Substitutions in a minibinder against a bacterial cyclase domain

The target is an adenylate/guanylate cyclase domain-containing protein from Pseudomonadota, possibly just one domain of it.

Target sequence: MQRALMRHLLNIYLGPSAGPKVLAGQIRRGTGEELTAVLWSSDLRGFTTRSDRLPGQQMVAILNALFDAQASAIHTHGGQILKFIGDGLLAIFPIDSPALVSDAAHNAMAAAMKGLEAVHRLVDDPSMLGEPALRIVVALHPGTVIYGNVGASDRLDFTVIGPAVNLVSRVETVGKALDEPIVVTDDFAQAYGGPLRSLGMHQFRGVANPRELFAPAAGLE

Starting binder, 93 residues: SDDDDEEDDALLEEFIAGFSPEEQEAAREVLKEFREELRKEGLDEIDENDMDAEDIFYDLTERIFKERGLEKLIPPMMIFYLKLKKAAEERRR

Predicted complex (target, then binder):
Amino acid sequence: MQRALMRHLLNIYLGPSAGPKVLAGQIRRGTGEELTAVLWSSDLRGFTTRSDRLPGQQMVAILNALFDAQASAIHTHGGQILKFIGDGLLAIFPIDSPALVSDAAHNAMAAAMKGLEAVHRLVDDPSMLGEPALRIVVALHPGTVIYGNVGASDRLDFTVIGPAVNLVSRVETVGKALDEPIVVTDDFAQAYGGPLRSLGMHQFRGVANPRELFAPAAGLE
Amino acid sequence: SDDDDEEDDALLEEFIAGFSPEEQEAAREVLKEFREELRKEGLDEIDENDMDAEDIFYDLTERIFKERGLEKLIPPMMIFYLKLKKAAEERRR
């Protein structure tokens, strides 16, 4: 998983032909790089309860199908997966210039809609064996990712960090609490410009003022 | 604890050894204020899942470094935070 994540990061940053050079030890310790993107954070609803009930091998097969469905939607719309976090994942849709922020927001929303559809269809996947349909929550937020090598001098330990990563994770949690499959921030809403409905104001730890969250307008998708 | 603070100070000094004196002072101020802020929030140690500590460290780094025109060092300082977090996690084992 770490090598796959690093390959995705290197492809975003340097392209496929340059990635092997960075893996060969050209990333220096103690540096960090910034990337501006629409962040995607998603998670499976009810994972602990389902995991406690099912055989482990069945649960692993379900998670693989769940990740593959989301990955297909993300990649088709120009996104890239940064890492897998338990039963969830973190991805980005790069914003190559300020003029392209609306395009990235639209691509991320289209990916979220398609990903929800694909995950729903997994109810027919052989690994489900009659299990109730899988439900995910997807959170979207434009921001900056900081990533770099934090490992020992003789190995890479590549990771991602930053307030936008933390915020999109917290927004995802609110989406679960509100039973909303797609939740986006006020900053995403401004970039997106399309039809959205308000979910009200929400207070986040470490943020001085409440932030407004939004969901897709009903019936448009 | 005082022993944990000494370990974290040593980690910082190693990380910033190549920084200029002005940059080193900014980094030391960040770590000092971070400790004060954690104590105020009731967070005596960095938990591996504690996004609040990370946000506090980022906000302090951003303010202190921007005030001095050192914004380009904010990403490296966040890499230092990850080393600090890892050290705290290892102490809990």
């Amino acid at each position: 998983m770490q090598r796959a994540l690093m390959r995705h990061l290197l492809n975003i940053y340097l392209g496929p032909s340059a990635g092997p050079k960075v893996l060969a030890g050209q990333i220096r310790r103690g540096t960090g790089e910034e990337l501006t993107a629409v962040l995607w954070s998603s998670d499976l609803r009810g994972f602990t309860t389902r995991s406690d009930r099912l055989p482990g091998q069945q649960m692993v097969a379900i998670l693989n199908a769940l990740f593959d469905a989301q990955a297909s939607a993300i990649h088709t719309h120009g996104g890239q997966i940064l890492k897998f976090i338990g039963d969830g994942l973190l991805a980005i849709f790069p914003i190559d210039s300020p003029a392209l922020v609306s395009d990235a927001a639209h691509n991320a929303m289209a990916a979220a809609m398609k990903g929800l559809e694909a995950v729903h269809r997994l109810v027919d996947d052989p690994s489900m064996l009659g299990e109730p349909a899988l439900r995910i929550v997807v959170a979207l937020h434009p921001g900056t990712v900081i990533y770099g090598n934090v490992g020992a001098s003789d190995r890479l330990d590549f990771t991602v960090i930053g307030p936008a990563v933390n915020l999109v994770s917290r927004v995802e949690t609110v989406g679960k609490a509100l039973d909303e499959p797609i939740v986006v921030t006020d900053d995403f809403a401004q970039a997106y410009g399309g039809p959205l409905r308000s979910l009200g104001m929400h207070q986040f730890r470490g943020v001085a003022n409440p932030r407004e969250l939004f969901a897709p307008a009903a019936g448009l998708e | 604890s005082d022993d944990d603070d000494e370990e974290d100070d040593a980690l910082l000094e190693e990380f910033i050894a190549g920084f200029s004196p002005e940059e080193q002072e900014a980094a030391r101020e960040v770590l000092k204020e971070f400790r004060e802020e954690l104590r105020k929030e009731g967070l005596d140690e960095i938990d591996e899942n504690d996004m609040d500590a990370e946000d506090i460290f980022y906000d302090l780094t951003e303010r202190i470094f921007k005030e001095r025109g050192l914004e380009k060092l904010i990403p490296p300082m966040m890499i230092f935070y990850l080393k600090l977090k890892k050290a705290a996690e290892e102490r809990r084992r």

The site on the target combines a nonpolar stretch (Ile146, Val150, Ile161, Pro163), a glycine-rich loop (Gly30 to Gly32) and a polar patch (Asn166, Arg170, Arg205), and the binder meets it mainly with helices 3 and 4. All structures and outcomes here come from prediction and may differ from real binding. Each trial alters the binder and is compared with the parent sequence, the best design so far.

Q: Does the Met51Ile, Asp52Asn, Tyr58Glu variant enhance binding?

A: No, predicted binding falls sharply, and the binder cannot be placed reliably. In the parent's helix 3, Met51 rests on target Asn166 and Arg170, Asp52 forms salt bridges with target Arg170 and Arg205, and Tyr58 covers target Pro163. Losing the charge or the ring could each be costly.

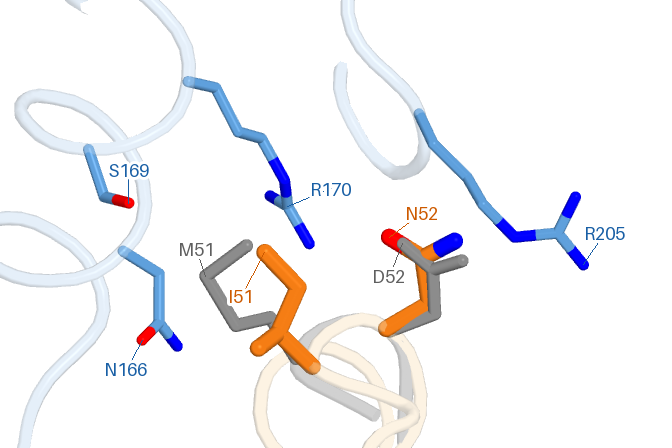
Met51Ile and Asp52Asn overlaid on the parent pose near target Asn166, Arg170 and Arg205, with old side chains gray, new ones orange and target residues blue. In every panel, a dashed line is a polar contact in that particular model; the text goes by what most predictions agree on, which may be fewer bonds.

Q: Would Asp52Glu with Tyr58Gln be considered affinity-maturing?

A: No, predicted affinity erodes badly, leaving no dependable pose. Glutamate keeps the charge but reaches farther, and glutamine lacks a ring to lay against target Pro163. Either could be responsible.

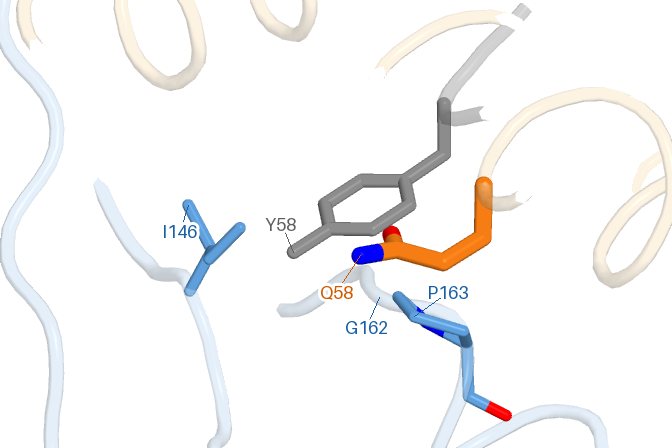
Tyr58Gln overlaid on the parent pose near target Ile146, Gly162 and Pro163.

Q: What is the net effect of Met78Leu with Ile79Tyr?

A: A large predicted loss, with the binder's position uncertain. In helix 4, Met78 normally touches target Ile146 and Ile161, while Ile79 lies against the glycine-rich loop, Gly148 and Val150. Tyrosine may be too bulky there, though the leucine could also contribute.

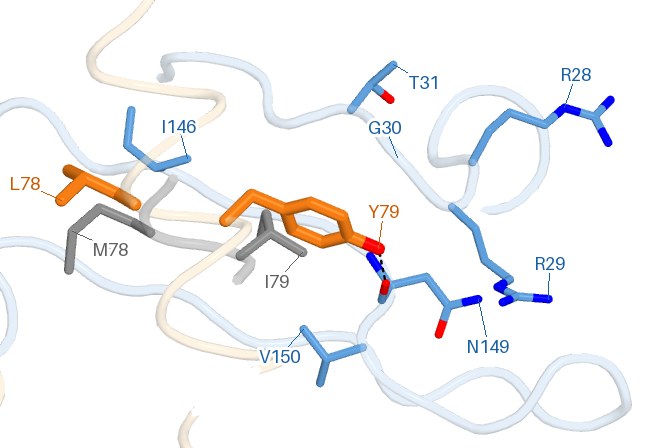
Ile79Tyr and Met78Leu near target Gly30, Thr31, Ile146 and Val150.

Q: Does Ile79Met enhance binding?

A: Yes, it enhances predicted binding and enters the parent sequence. Methionine keeps the contacts with target Gly30, Thr31, Gly32 and Gly148 but gives up Val150. A flexible, unbranched chain probably fits this backbone-lined surface better.

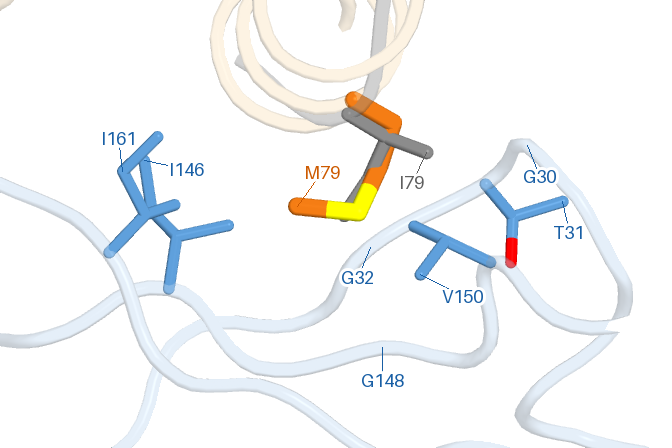
Ile79Met near target Gly30, Thr31, Gly32, Gly148 and Val150.

Q: Would Gln24Arg, Thr61Asn and Met79Ile together mature affinity?

A: No, they erode predicted affinity. Binder positions 24 and 61 make no lasting target contact before or after. The restored isoleucine trades target Gly148 for Val150, and binder Leu82 picks up target Thr159. The result fits a preference for methionine, without isolating it.

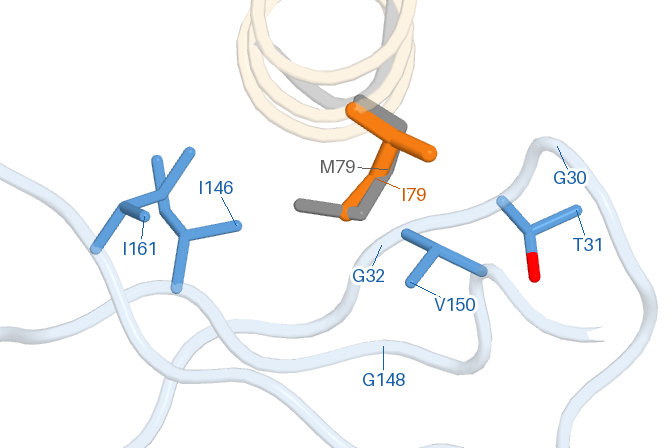
Met79Ile near target Gly30, Gly32, Gly148 and Val150.

Q: What is the net effect of Pro75Ile?

A: Essentially none is predicted, so the parent stands. Isoleucine touches target Gly32 and Glu34 from helix 4, as proline does. Binder Met78 loses target Ile146 and binder Tyr81 loses target Ile161, at no evident net cost.

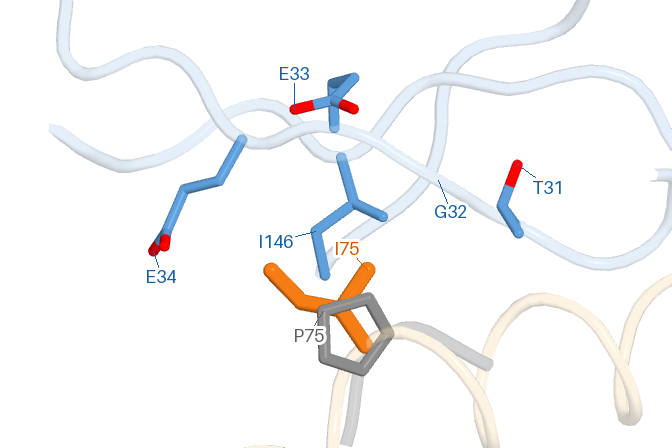
Pro75Ile near target Gly32, Glu34 and Ile146.

Q: Does Pro75Met enhance binding?

A: No, it greatly reduces predicted binding, and no trustworthy pose emerges. Since proline and isoleucine both work, the space beside target Gly32 and Glu34 may accept only compact side chains.

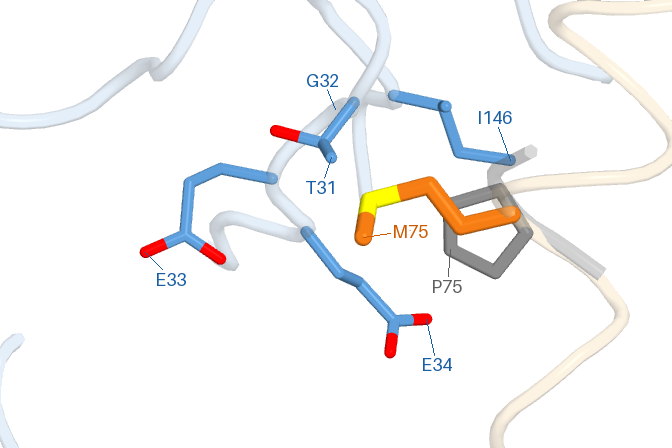
Pro75Met near target Gly32, Glu34 and Ile146.

Q: Would Phe15Arg, Met51Arg and Glu54Asp together mature affinity?

A: No, predicted affinity drops steeply and the placement becomes unreliable. In the parent, Phe15 of helix 1 touches target Gly30, and Glu54 hydrogen-bonds to target Asn166 and the Gly162 backbone. Aspartate may fall short of these partners, while binder Arg51 would bring like charge near target Arg170.

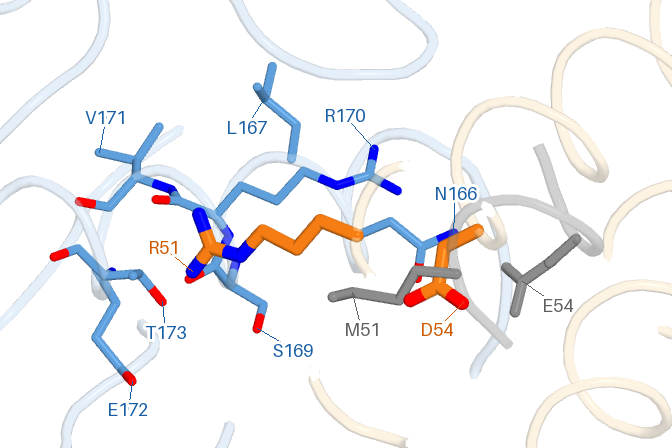
Met51Arg and Glu54Asp overlaid on the parent pose near target Asn166, Ser169 and Arg170.

Q: What is the net effect of Ile46Leu with Leu82Ala?

A: A predicted gain, and both are carried forward. Binder loop position 46 stays clear of the target. Leu82 presses against target Val150 and Ile161, whereas alanine only grazes them and Thr159. Binder Met79 gains target Tyr147, binder Lys83 gains target Val150, and binder Lys86 forms a salt bridge with target Asp157. The smaller residue may let helix 4 settle better, although neither substitution is tested alone.

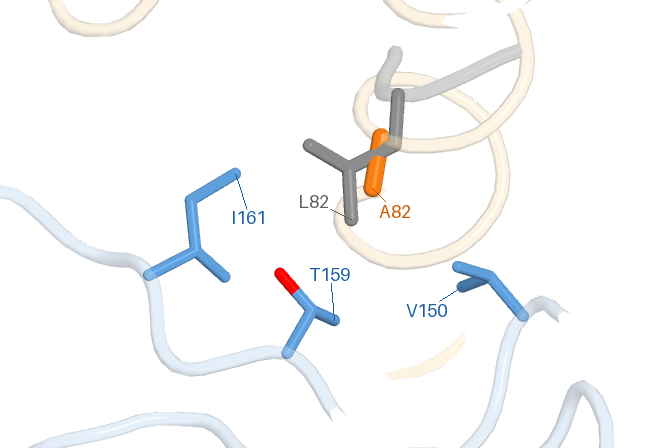
Leu82Ala near target Val150, Thr159 and Ile161.

Q: Does the Met51Gln, Glu54Gln, Tyr81Glu variant enhance binding?

A: No, predicted binding is much weaker, with no credible pose. Binder Met51 against target Arg170 becomes polar, Glu54 beside target Asn166 loses its charge, and an acid replaces the ring against target Ile161. That acid seems poorly suited to a nonpolar partner, but the effects cannot be separated.

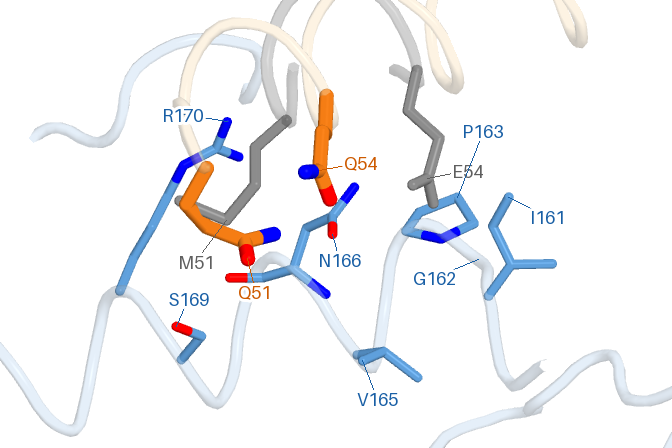
Glu54Gln and Met51Gln overlaid on the parent pose near target Ile161, Asn166 and Arg170.

Q: Would Phe15Arg alone be considered affinity-maturing?

A: No, it erodes predicted affinity. Phenylalanine only brushes target Gly30, whereas arginine hydrogen-bonds to target Asn11 and the Leu10 backbone in a shifted pose. Binder Asp4 and Glu7 pair with target Arg3, but binder Glu54, Met79 and Tyr81 lose their links to target Gly162, Tyr147 and Ile161. The new contacts apparently fail to compensate.

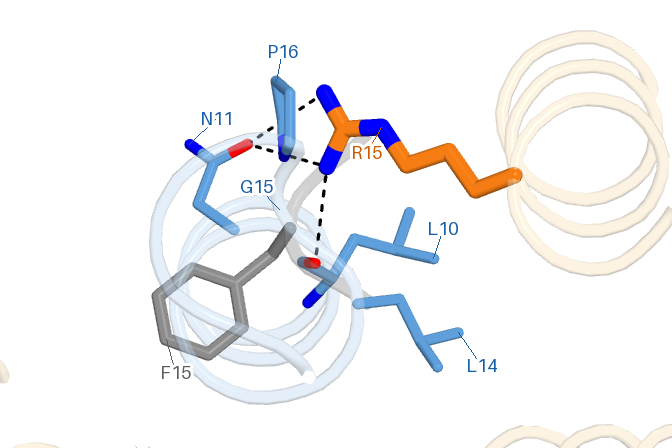
Phe15Arg near target Leu10, Asn11, Leu14 and Gly15, with the old binder overlaid on the new pose.

Q: What is the net effect of Asp50Ser, Met78Tyr and Tyr81Leu?

A: A predicted gain, and all three join the parent sequence. Binder loop position 50 has no lasting target contact either way. Tyr78 keeps target Ile146 and exchanges Ile161 for Pro163, while Leu81 retains Ile161. Binder Tyr58 takes over from Glu54 in touching target Ile161 and hydrogen-bonding to the Gly162 backbone. Binder Met51 adds target Ser169, and Pro75 loses target Gly32. The rearranged rings may cover the nonpolar stretch better, but the credit belongs to the set.

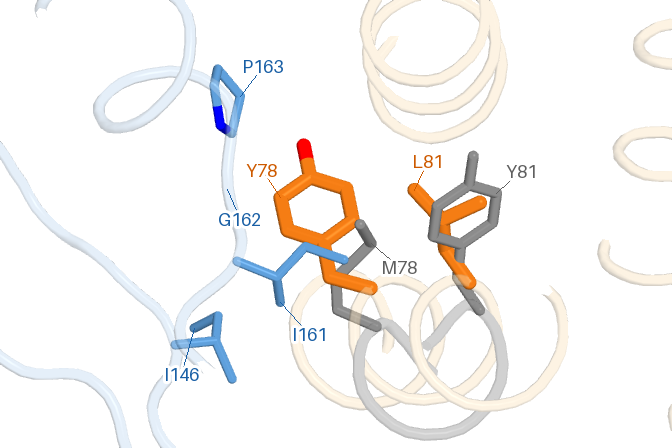
Met78Tyr and Tyr81Leu near target Ile146, Ile161, Gly162 and Pro163.

Q: Does Asp52Gly enhance binding?

A: No, it reduces predicted binding. The salt bridges to target Arg170 and Arg205 vanish, leaving only faint contact with Arg170. Their loss is the likely cause, and glycine may also loosen helix 3.

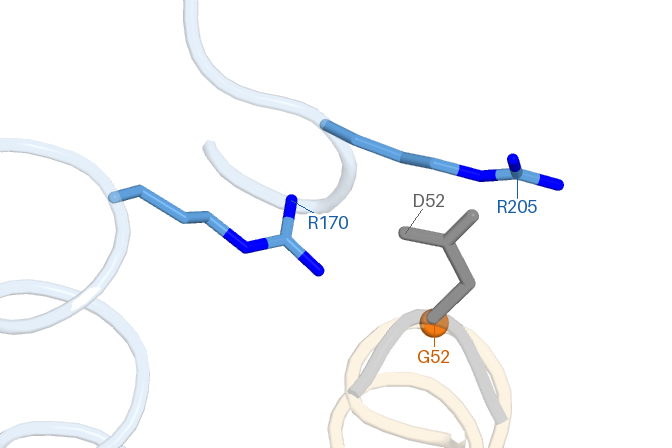
Asp52Gly near target Arg170 and Arg205.

Q: Would Leu60Ala be considered affinity-maturing?

A: No, predicted affinity stays about flat, and the parent is kept. Although this position is in helix 3, neither side chain engages the target consistently.

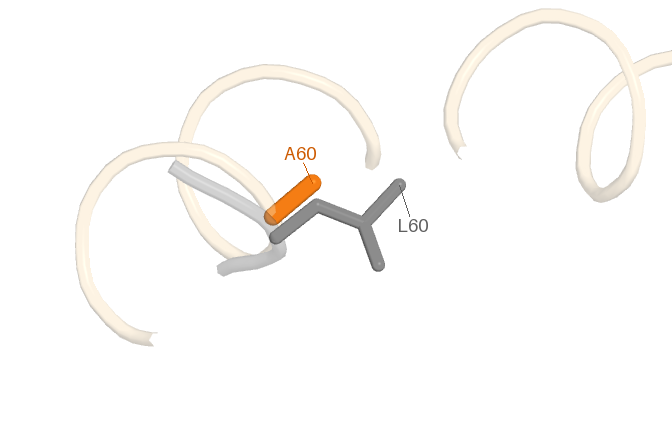
Leu60Ala, with no target residue near enough to draw.

Q: What is the net effect of Asp9Asn with Phe15Arg?

A: A predicted loss. Binder position 9 remains away from the target, and Arg15 now hydrogen-bonds to the backbone of target Gly30. Binder Glu41 and Asp55 gain contacts with target Arg205 and Gly206, but binder Tyr58 and Leu81 lose target Ile161, and Met51 loses target Ser169. Again, this arginine seems to disturb the main interface.

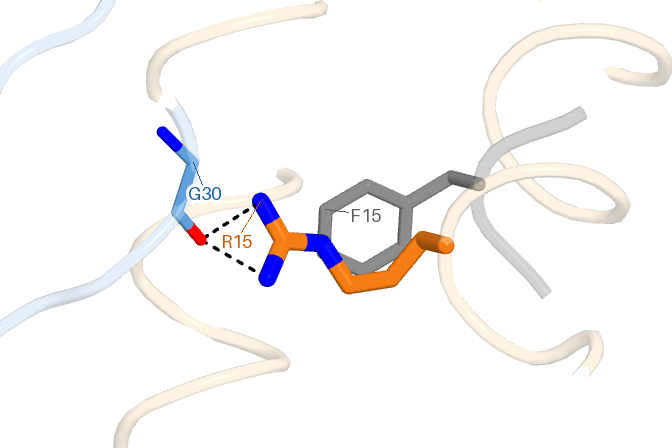
Phe15Arg beside target Gly30.

Q: Does the Asp55Tyr, Tyr58Thr, Leu81Trp variant enhance binding?

A: No, predicted binding falls heavily and the pose is unresolved. Binder Asp55 can no longer supply its hydrogen bond to target Asn166 or its salt bridge to Arg170. Threonine removes the ring spanning target Ile161 to Pro163, and tryptophan may crowd Ile161. Any of these could matter.

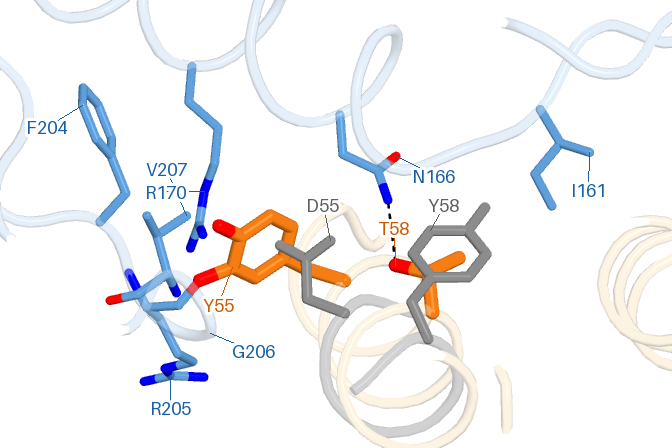
Asp55Tyr and Tyr58Thr near target Ile161, Asn166, Arg170 and Arg205.

The best design carries Ile46Leu, Asp50Ser, Met78Tyr, Ile79Met, Tyr81Leu and Leu82Ala. It is predicted to bind far better than the starting binder, with a confidently modelled interface.

Final binder: SDDDDEEDDALLEEFIAGFSPEEQEAAREVLKEFREELRKEGLDELDENSMDAEDIFYDLTERIFKERGLEKLIPPMYMFLAKLKKAAEERRR

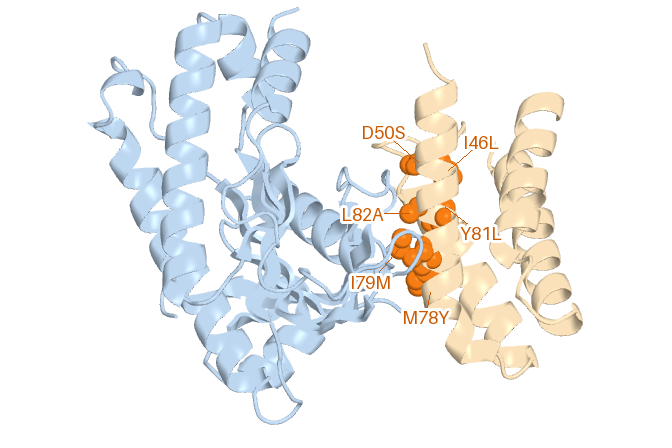
The final complex, with the target pale blue, the binder pale orange and side chains that differ from the start as orange spheres.

At the target's polar patch, the predictions favor acidic binder residues: Asp52 between Arg170 and Arg205, Asp55 at Asn166 and Arg170, Glu54 at Asn166 and Glu41 at Arg205, with nonpolar Met51 alongside. Of these, only Asp52 is tested alone. Over the target's nonpolar stretch, they favor rings at binder Tyr58 and Tyr78, with Leu81 against Ile161. Helix 4 also does best with a compact residue at 75, flexible methionine at 79 and, as part of a pair, small alanine at 82, while Lys86 meets target Asp157.

The predictions argue against arginine at binder position 15, methionine at 75 and glycine at 52. Every variant replacing Tyr58, Met51 or Glu54 also fares poorly in the modelling, though always alongside other substitutions.